# Antibody substitutions at a surface of the thioesterase YigI

This site on YigI, a medium/long-chain acyl-CoA thioesterase, posed a problem of mixed chemistry. Charged and nonpolar side chains sat together on a helix beside a patch of strands, so an antibody had to cover the greasy groups without leaving buried charges unpaired. All structures and binding effects here were computed rather than measured, and may be mistaken.

Target: MTIPSATLDLESARLVLAAQPFANLVGTEITGFGDGRATLIVPIRAEIGQQFGYVHGGALSYLADNTLTFAAGTVLGPNVLTVGFTITYLRPARGARLRAEAVVTGSTRRQAVVNCEIYAESDDAEPVLCALAQGTTRTVERDLRP

Starting antibody Fv: VH: QVQLQESGPGLVKPSETLSLTCTVSGFSLSDHLVHWVRQAPGKGLEWLGVIHVGVGTHYNTPFTSRLTISVDTSKNQFSLKLSSVTAADTAVYYCARGLSNPKNHWGQGTLVTVSS VL: EIVLTQSPDFQSVTPKEKVTITCRASQSVYKELHWYQQKPDQSPKLLIKHASELLSGIPSRFSGSGSGTDFTLTINSLEAEDAATYYCQQSFYFPPTFGQGTKLEIK

Predicted starting complex, target first:
Amino acid sequence: MTIPSATLDLESARLVLAAQPFANLVGTEITGFGDGRATLIVPIRAEIGQQFGYVHGGALSYLADNTLTFAAGTVLGPNVLTVGFTITYLRPARGARLRAEAVVTGSTRRQAVVNCEIYAESDDAEPVLCALAQGTTRTVERDLRP
Amino acid sequence: QVQLQESGPGLVKPSETLSLTCTVSGFSLSDHLVHWVRQAPGKGLEWLGVIHVGVGTHYNTPFTSRLTISVDTSKNQFSLKLSSVTAADTAVYYCARGLSNPKNHWGQGTLVTVSS
Amino acid sequence: EIVLTQSPDFQSVTPKEKVTITCRASQSVYKELHWYQQKPDQSPKLLIKHASELLSGIPSRFSGSGSGTDFTLTINSLEAEDAATYYCQQSFYFPPTFGQGTKLEIK
């Protein structure tokens, strides 16, 4: 065991998220990280809304992307990028907060396929499934040829 | 058995740099965030900052211009440097692990007095 | 940054009494609120994590409850060794923050 890569846990995932200016702008927090899973929370604010008062699809797409990537990070490590994802918007999102749950469904050493569910939540109502996503995330190679 | 131990000078002159080291055992600094926290005499706990080798550092806002936290993984040590100290920096300094995923992993603390 | 406000700041108590300490967060921290005990000249010692999970080796007279913004630490039958300062700490938002402390003394 000469050079193991740095490993991540929930505490380190919180530091990674805190270093993302866009996540800070949106107000994203992470509450679950490990074993192929990640959970991110976004408070619903007017600034992430669309013209009809619901959460903008772009904010949901960002949340899916970030949550997929954190889930992949639990199995691939910290140096990952999203290759791509598909999102389906099922219902308009409103309430107090968004909660995204992502789960790795398959992986190799260098890539992971990840599913994500996004819920809109309020303190006095059942969560509403607003979006579903699936994506692929891969490791960033360090072999930088001149 | 996770252990953390602070070391460094107990007396530092005003305007100089306070420098402390935390030596860890029972875990790898490549796997865990480690924190510095201080406590002025008779006062509460004040979080200073954190480091993870693979991710980076984050400092509490009042200290961003004066504080440096670094790691030497080959020695299983991480350190704190606080520049331009005043009497207000007199405190017990703790190193800790797990404040964002809490476990009972604190050093014993070391008192640093800033005095002429 | 999340402010945690404890109450009371200080309480003088008789052994075997029930003691209640509260912690209010400036916004919801869900269940990510933790309680520490600190005796003079010692480091903080984690008692309870995630609002209500008692750590191994901590006496069962200690308990915690709450979620969201309002949290309570309870000592059901105070013992002399429980004289200490108690802190709440949240880990939901980065950076972690601490309450100002509650000092318990024995009458």
């Amino acid at each position: 065991m000469t050079i193991p890569s740095a490993t991540l846990d929930l505490e380190s995932a919180r530091l990674v998220l805190a270093a993302q200016p866009f996540a800070n702008l949106v107000g994203t927090e992470i509450t679950g990280f490990g074993d192929g899973r990640a959970t991110l929370i976004v408070p619903i604010r007017a600034e992430i809304g669309q013209q009809f008062g619901y959460v903008h699809g772009g904010a949901l797409s960002y949340l899916a992307d970030n949550t997929l990537t954190f889930a992949a990070g639990t199995v691939l490590g910290p140096n990952v990028l999203t290759v791509g994802f598909t999102i389906t918007y099922l219902r308009p999102a409103r309430g107090a907060r968004l909660r995204a749950e992502a789960v790795v469904t398959g992986s190799t050493r260098r890539q992971a396929v990840v599913n994500c569910e996004i819920y809109a939540e309020s303190d006095d109502a059942e969560p509403v499934l607003c979006a579903l996503a699936q994506g692929t995330t891969r490791t960033v190679e360090r072999d930088l040829r001149p | 058995q996770v252990q953390l131990q602070e070391s460094g000078p107990g007396l530092v002159k005003p305007s100089e740099t306070l420098s402390l080291t935390c030596t860890v055992s029972g875990f790898s600094l490549s796997d865990h965030l480690v924190h510095w926290v201080r406590q002025a005499p008779g006062k509460g706990l004040e979080w200073l900052g954190v480091i993870h080798v693979g991710v980076g550092t984050h400092y509490n806002t009042p200290f961003t211009s004066r504080l440096t936290i670094s790691v030497d993984t080959s020695k299983n040590q991480f350190s704190l440097k606080l520049s331009s100290v005043t009497a207000a920096d007199t405190a017990v300094y703790y190193c800790a692990r797990g404040l964002s995923n809490p476990k009972n992993h604190w050093g014993q603390g070391t008192l640093v007095t800033v005095s002429s | 940054e999340i402010v945690l406000t404890q109450s009371p700041d200080f309480q003088s108590v008789t052994p075997k009494e029930k003691v209640t300490i509260t912690c209010r967060a400036s916004q919801s921290v869900y269940k990510e609120l933790h309680w520490y005990q600190q005796k003079p000249d010692q480091s903080p010692k984690l008692l309870i994590k995630h609002a209500s999970e008692l750590l191994s080796g901590i006496p069962s007279r200690f308990s915690g409850s709450g979620s969201g913004t309002d949290f309570t630490l309870t000592i059901n039958s105070l013992e002399a060794e429980d004289a200490a300062t108690y802190y709440c700490q949240q880990s939901f938002y980065f950076p972690p923050t601490f309450g100002q402390g509650t000092k318990l003394e024995i009458k």

Numbering runs sequentially along each chain. Antibody residues are marked heavy or light, and all others belong to the target. Each candidate was compared with the baseline, the best design up to that point.

Candidate 1 combined heavy S100H with light F92Q/F94I. The backbone of heavy Ser100 in CDR-H3 had hydrogen-bonded to Glu11 and Arg14. In CDR-L3, light Phe92 had covered Glu29, Thr31 and Ile41, and light Phe94 had met Leu15 and Ala18. The set was computed to be strongly unfavorable. No reliable pose emerged, so the damage could not be traced to any contact.

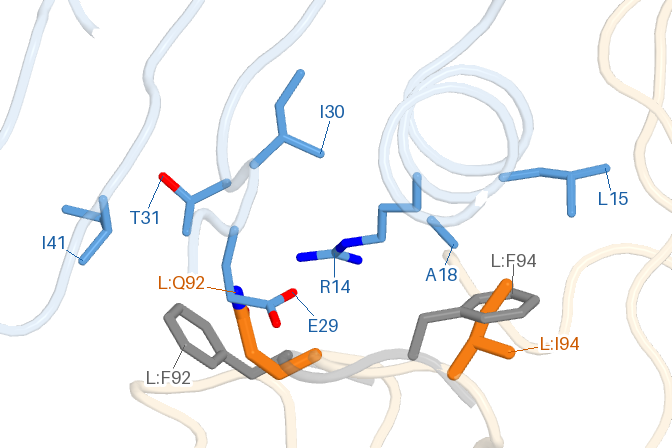
Light F92Q/F94I laid onto the earlier pose near Leu15, Ala18, Glu29 and Ile41, with old side chains gray, new ones orange and target residues blue. The close-ups each come from a single predicted structure, whose polar contacts are dashed; a bond that most other predictions lack is treated as absent in the text.

Candidate 2 paired heavy V55I with light Y93K. Heavy Val55 in CDR-H2 had rested against Leu15 and Val16, and light Tyr93 against Glu29. The modelled interface improved, and this became the baseline. Heavy Ile55 additionally reached Ser12, while light Lys93 stayed against Glu29. A larger nonpolar group on the helix or a positive charge near the acid could explain the gain, but neither was tested alone.

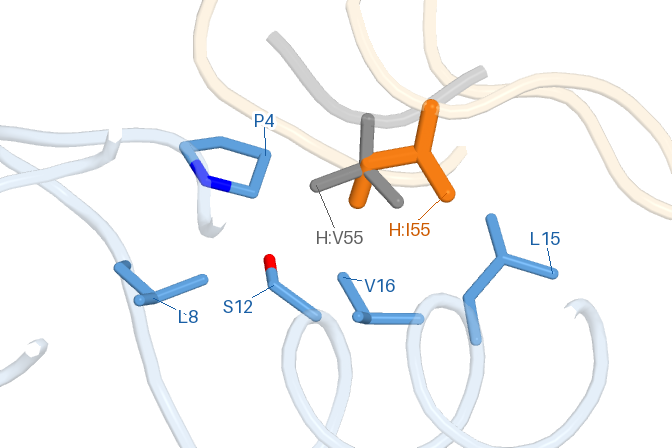
Heavy V55I beside target Ser12, Leu15 and Val16.

Candidate 3 carried heavy L33R/S100A and light Y30T. Heavy Leu33 in CDR-H1 had lain across Glu11, Ser12 and Leu15, heavy Ser100 had engaged Glu11 and Arg14, and light Tyr30 in CDR-L1 had touched Ile41. These substitutions were expected to hurt. Heavy Arg33 formed a salt bridge with Asp9 and a hydrogen bond to Ser12, but the other new residues made no lasting contact. Several hydrogen bonds to Glu11 disappeared, probably outweighing the additions.

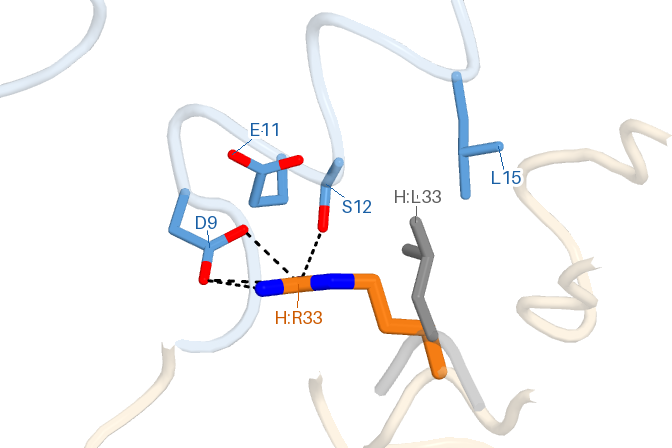
Heavy L33R among target Asp9, Glu11, Ser12 and Leu15.

Candidate 4 introduced heavy L33N and light S91Q/F92D. Heavy Leu33 had covered the helix and light Phe92 the strands, while the backbones of light Ser91 and light Phe92 had bonded to Arg14. Predicted binding was about the same, and the baseline stayed. Heavy Asn33 hydrogen-bonded to Asp9 and Ser12, and light Gln91 to Glu11. These bonds may have offset the cost of light Asp92, which gave up the strand contacts and put negative charge near Glu29.

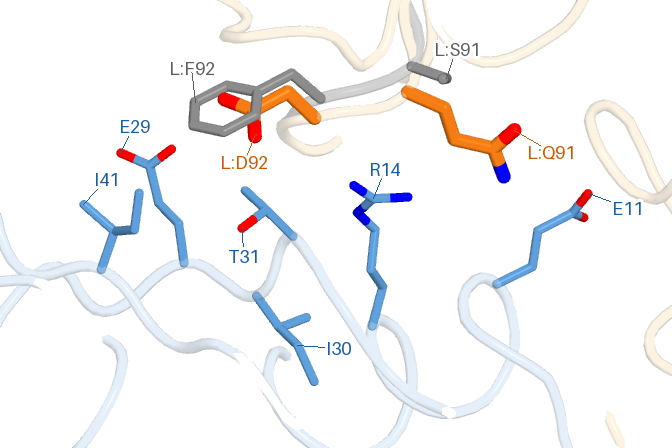
Light S91Q/F92D with target Glu11, Arg14, Glu29, Thr31 and Ile41.

Candidate 5 joined heavy L33P to light Y30F/F92W. Heavy Leu33 had reached along the helix to Leu15, and both light residues had touched Ile41. The modelled interface deteriorated. Heavy Pro33 lost Leu15, light Phe30 only grazed Arg97, and light Trp92 kept the strand contacts without the backbone bond to Arg14. Thinner nonpolar coverage was one plausible cause.

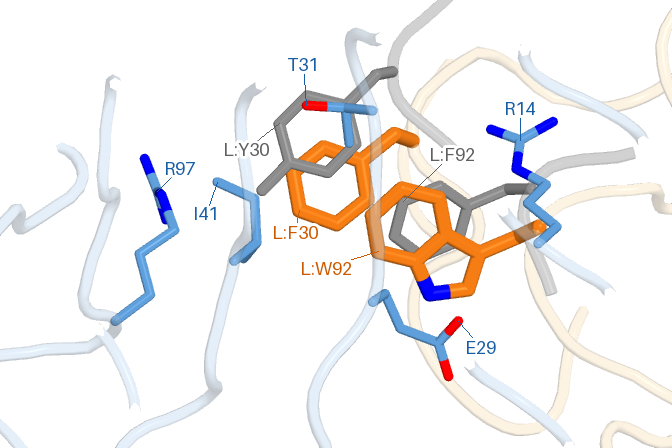
Light Y30F/F92W near target Glu29, Thr31, Ile41 and Arg97.

Candidate 6 contained heavy H35N/N101A and light Y30D. Heavy His35 had hydrogen-bonded to Glu11, heavy Asn101 had leaned on the same residue, and light Tyr30 had met Ile41. The combination was computed to be neutral and was not kept. Neither new heavy residue held a steady contact, and light Asp30 merely brushed Thr31. The contacts did not explain why these losses cost so little.

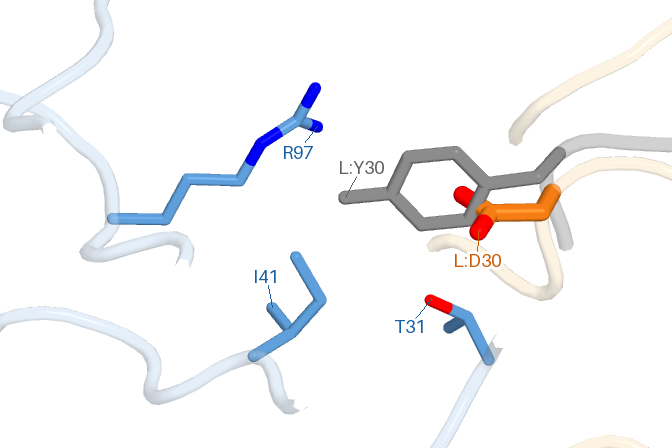
Light Y30D with target Thr31, Ile41 and Arg97.

Candidate 7 brought together heavy L33Y/H58L and light S91G. Heavy Leu33 had sat against the helix, heavy His58 had skimmed Leu15 and Ala18, and the light Ser91 backbone had bonded to Arg14. The set was expected to hurt severely. Without a dependable pose, crowding by the tyrosine and loosening of the loop by glycine remained only possibilities.

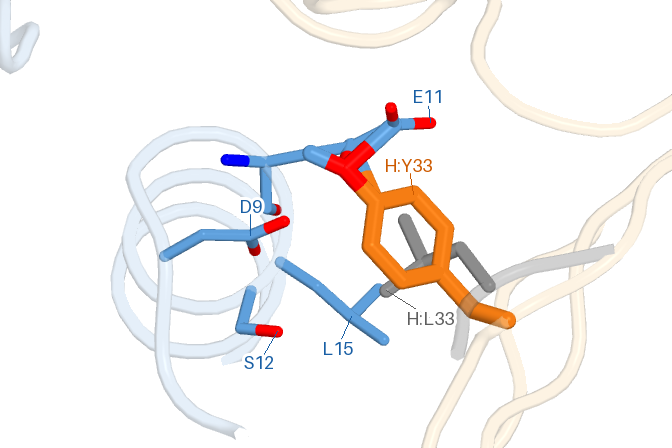
Heavy L33Y with target Asp9, Glu11, Ser12 and Leu15.

Candidate 8 altered CDR-H1 through heavy D31P/L33F. Heavy Asp31 had touched Thr7, and heavy Leu33 had spanned Glu11, Ser12 and Leu15. The modelled interface deteriorated sharply. Heavy Pro31 found no stable partner, heavy Phe33 retained only Glu11, and the backbone bond from heavy Leu99 to Glu11 vanished. The ring may have fitted poorly, although proline could also have distorted the loop.

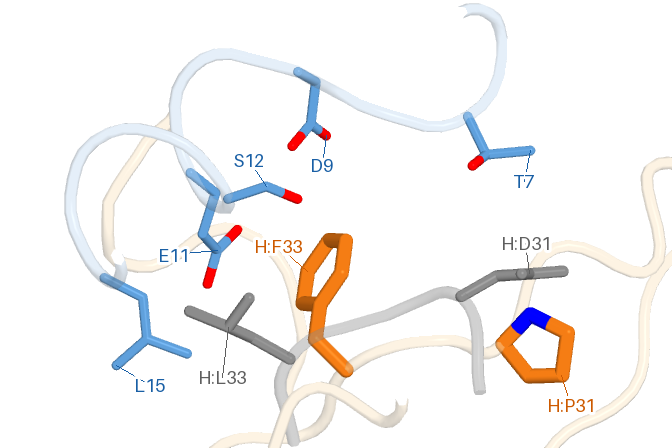
Heavy D31P/L33F beside target Thr7, Glu11, Ser12 and Leu15.

Candidate 9 coupled heavy L33H with light F92W, replacing the leucine on the helix and the phenylalanine over Glu29, Thr31 and Ile41. The pair was computed to be highly unfavorable. Both new side chains kept the old neighbors, and heavy His33 added a bond to the Ser12 backbone. However, heavy Leu99 and heavy Ser100 lost their backbone bonds to Glu11, and light Trp92 lacked the one to Arg14. This suggested that fitting the new rings disturbed the polar contacts nearby.

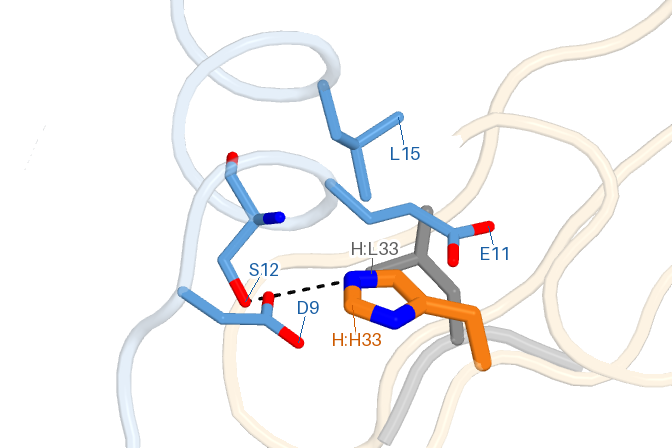
Heavy L33H near target Asp9, Glu11, Ser12 and Leu15.

Candidate 10 carried heavy V50Y/S100N. Heavy Val50 in CDR-H2 had only just reached Leu15, whereas heavy Ser100 had bonded to Glu11 and Arg14. These substitutions were expected to hurt greatly. No trustworthy pose was obtained, leaving the cause open, though tyrosine may have needed more room than valine left.

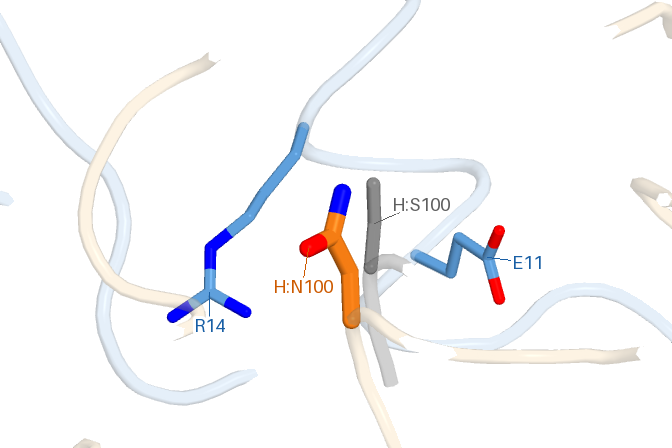
Heavy S100N with target Glu11 and Arg14.

Candidate 11 combined heavy I55V/S100F with light E32S. Heavy Ile55 had contacted Ser12, Leu15 and Val16, heavy Ser100 had held Glu11 and Arg14, and light Glu32 had formed a salt bridge with Arg14. The computed effect was unfavorable. Heavy Val55 lost Ser12, heavy Phe100 lay against Arg14 without bonding to it, and light Ser32 scarcely reached it. Poorer pairing of the arginine's charge likely contributed.

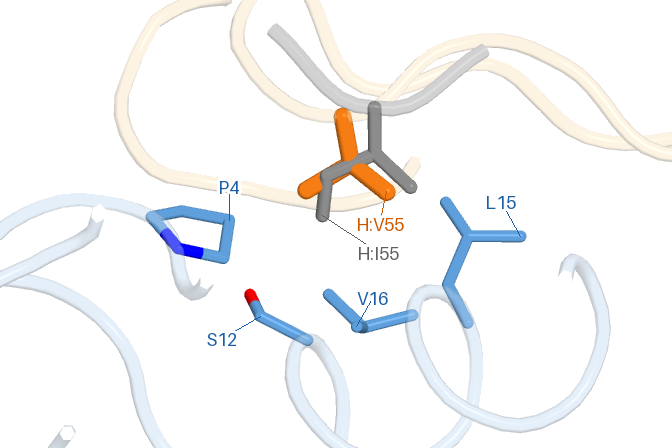
Heavy I55V beside target Ser12, Leu15 and Val16.

Candidate 12 made the single substitution light F92L. The phenylalanine had covered Glu29, Thr31 and Ile41 while its backbone bonded to Arg14. The change was expected to help and joined the baseline. Light Leu92 kept the backbone bond and the Glu29 contact, and light Tyr30 now lay against Glu29 and hydrogen-bonded to it. The smaller, still nonpolar side chain apparently made room for its neighbor.

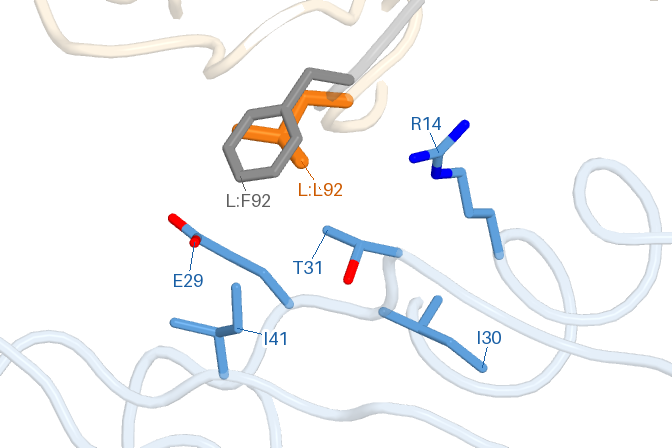
Light F92L with target Arg14, Glu29, Thr31 and Ile41.

Candidate 13 paired heavy L99R with light S91Y. In this baseline, heavy Leu99 had made only glancing contact with Glu11, and the light Ser91 backbone had bonded to Arg14. The modelled interface was neither better nor worse, so the pair was set aside. Heavy Arg99 remained marginal, with no salt bridge. Light Tyr91 preserved the backbone bond and added a hydrogen bond to Glu11, which perhaps only repaid the cost of displacing water.

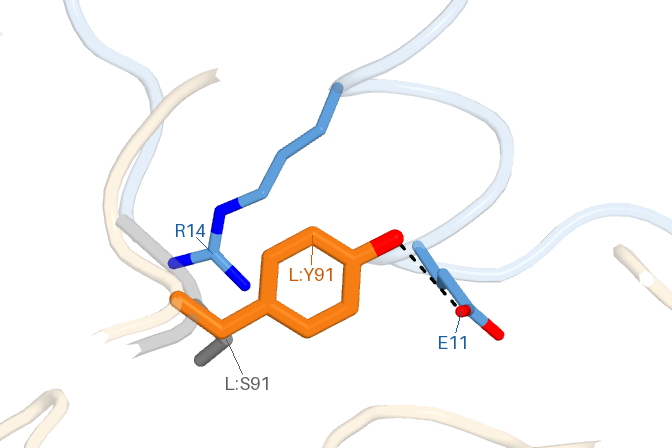
Light S91Y near target Glu11 and Arg14.

Candidate 14 introduced heavy H58W/P102D and light F94Y. Heavy His58 had brushed Leu15 and Ala18, heavy Pro102 had lacked a steady partner, and light Phe94 had rested on Arg14, Leu15 and Ala18. The set was computed to be favorable and was retained. Each new residue had the same contacts as its predecessor, while Arg14 gained a hydrogen bond from light Ser91 and lost one from the light Leu92 backbone. That exchange did not clearly explain the gain, and no single substitution could be credited.

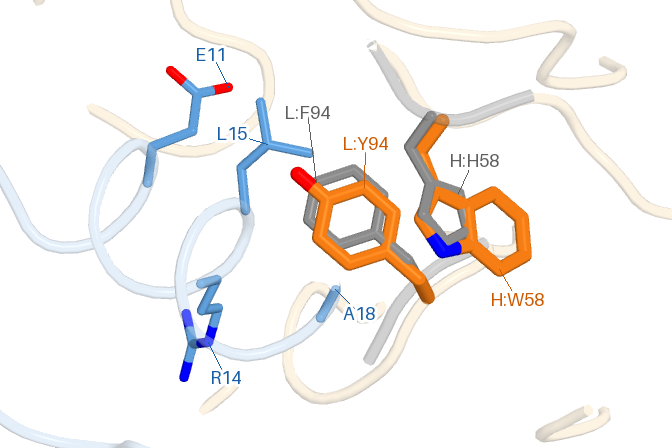
Heavy H58W and light F94Y around target Arg14, Leu15 and Ala18.

Candidate 14 was the best overall, with a confidently modelled interface and predicted binding far better than that of the start. It carried heavy V55I/H58W/P102D and light F92L/Y93K/F94Y.

Final antibody Fv: VH: QVQLQESGPGLVKPSETLSLTCTVSGFSLSDHLVHWVRQAPGKGLEWLGVIHVGIGTWYNTPFTSRLTISVDTSKNQFSLKLSSVTAADTAVYYCARGLSNDKNHWGQGTLVTVSS VL: EIVLTQSPDFQSVTPKEKVTITCRASQSVYKELHWYQQKPDQSPKLLIKHASELLSGIPSRFSGSGSGTDFTLTINSLEAEDAATYYCQQSLKYPPTFGQGTKLEIK

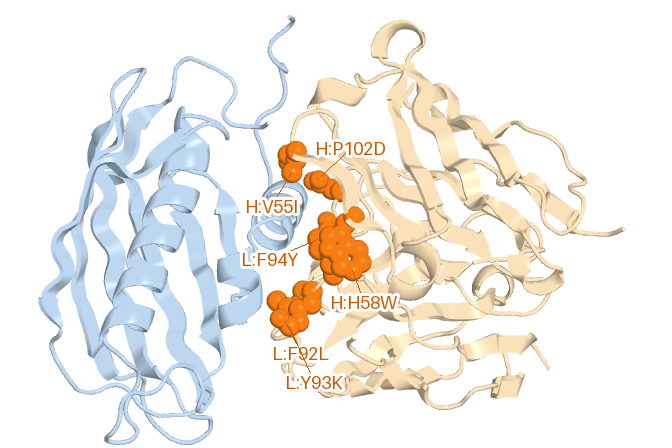
The final complex, with the target pale blue, the antibody pale orange and side chains that differ from the start as orange spheres.

The predictions favored a partner for each of the site's main charges. In the final model, Glu11 bonded to heavy His35 and the heavy Leu99 backbone, Arg14 to light Glu32 and light Ser91, Glu29 to light Tyr30 and light Lys93, and Asp9 to heavy Lys103. Around Leu15, the favored arrangement used aliphatic side chains at heavy 33, 50 and 55 and an aromatic one at light 94. Leucine over phenylalanine at light 92 was the only preference isolated by a single substitution.

The predictions argued against aromatic rings at heavy 33, tryptophan at light 92 and replacement of heavy Ser100, although each was tried only alongside other changes. They favored modestly sized nonpolar side chains that left the bonding around Glu11 and Arg14 largely intact, and they did not reliably reward extra polar contacts.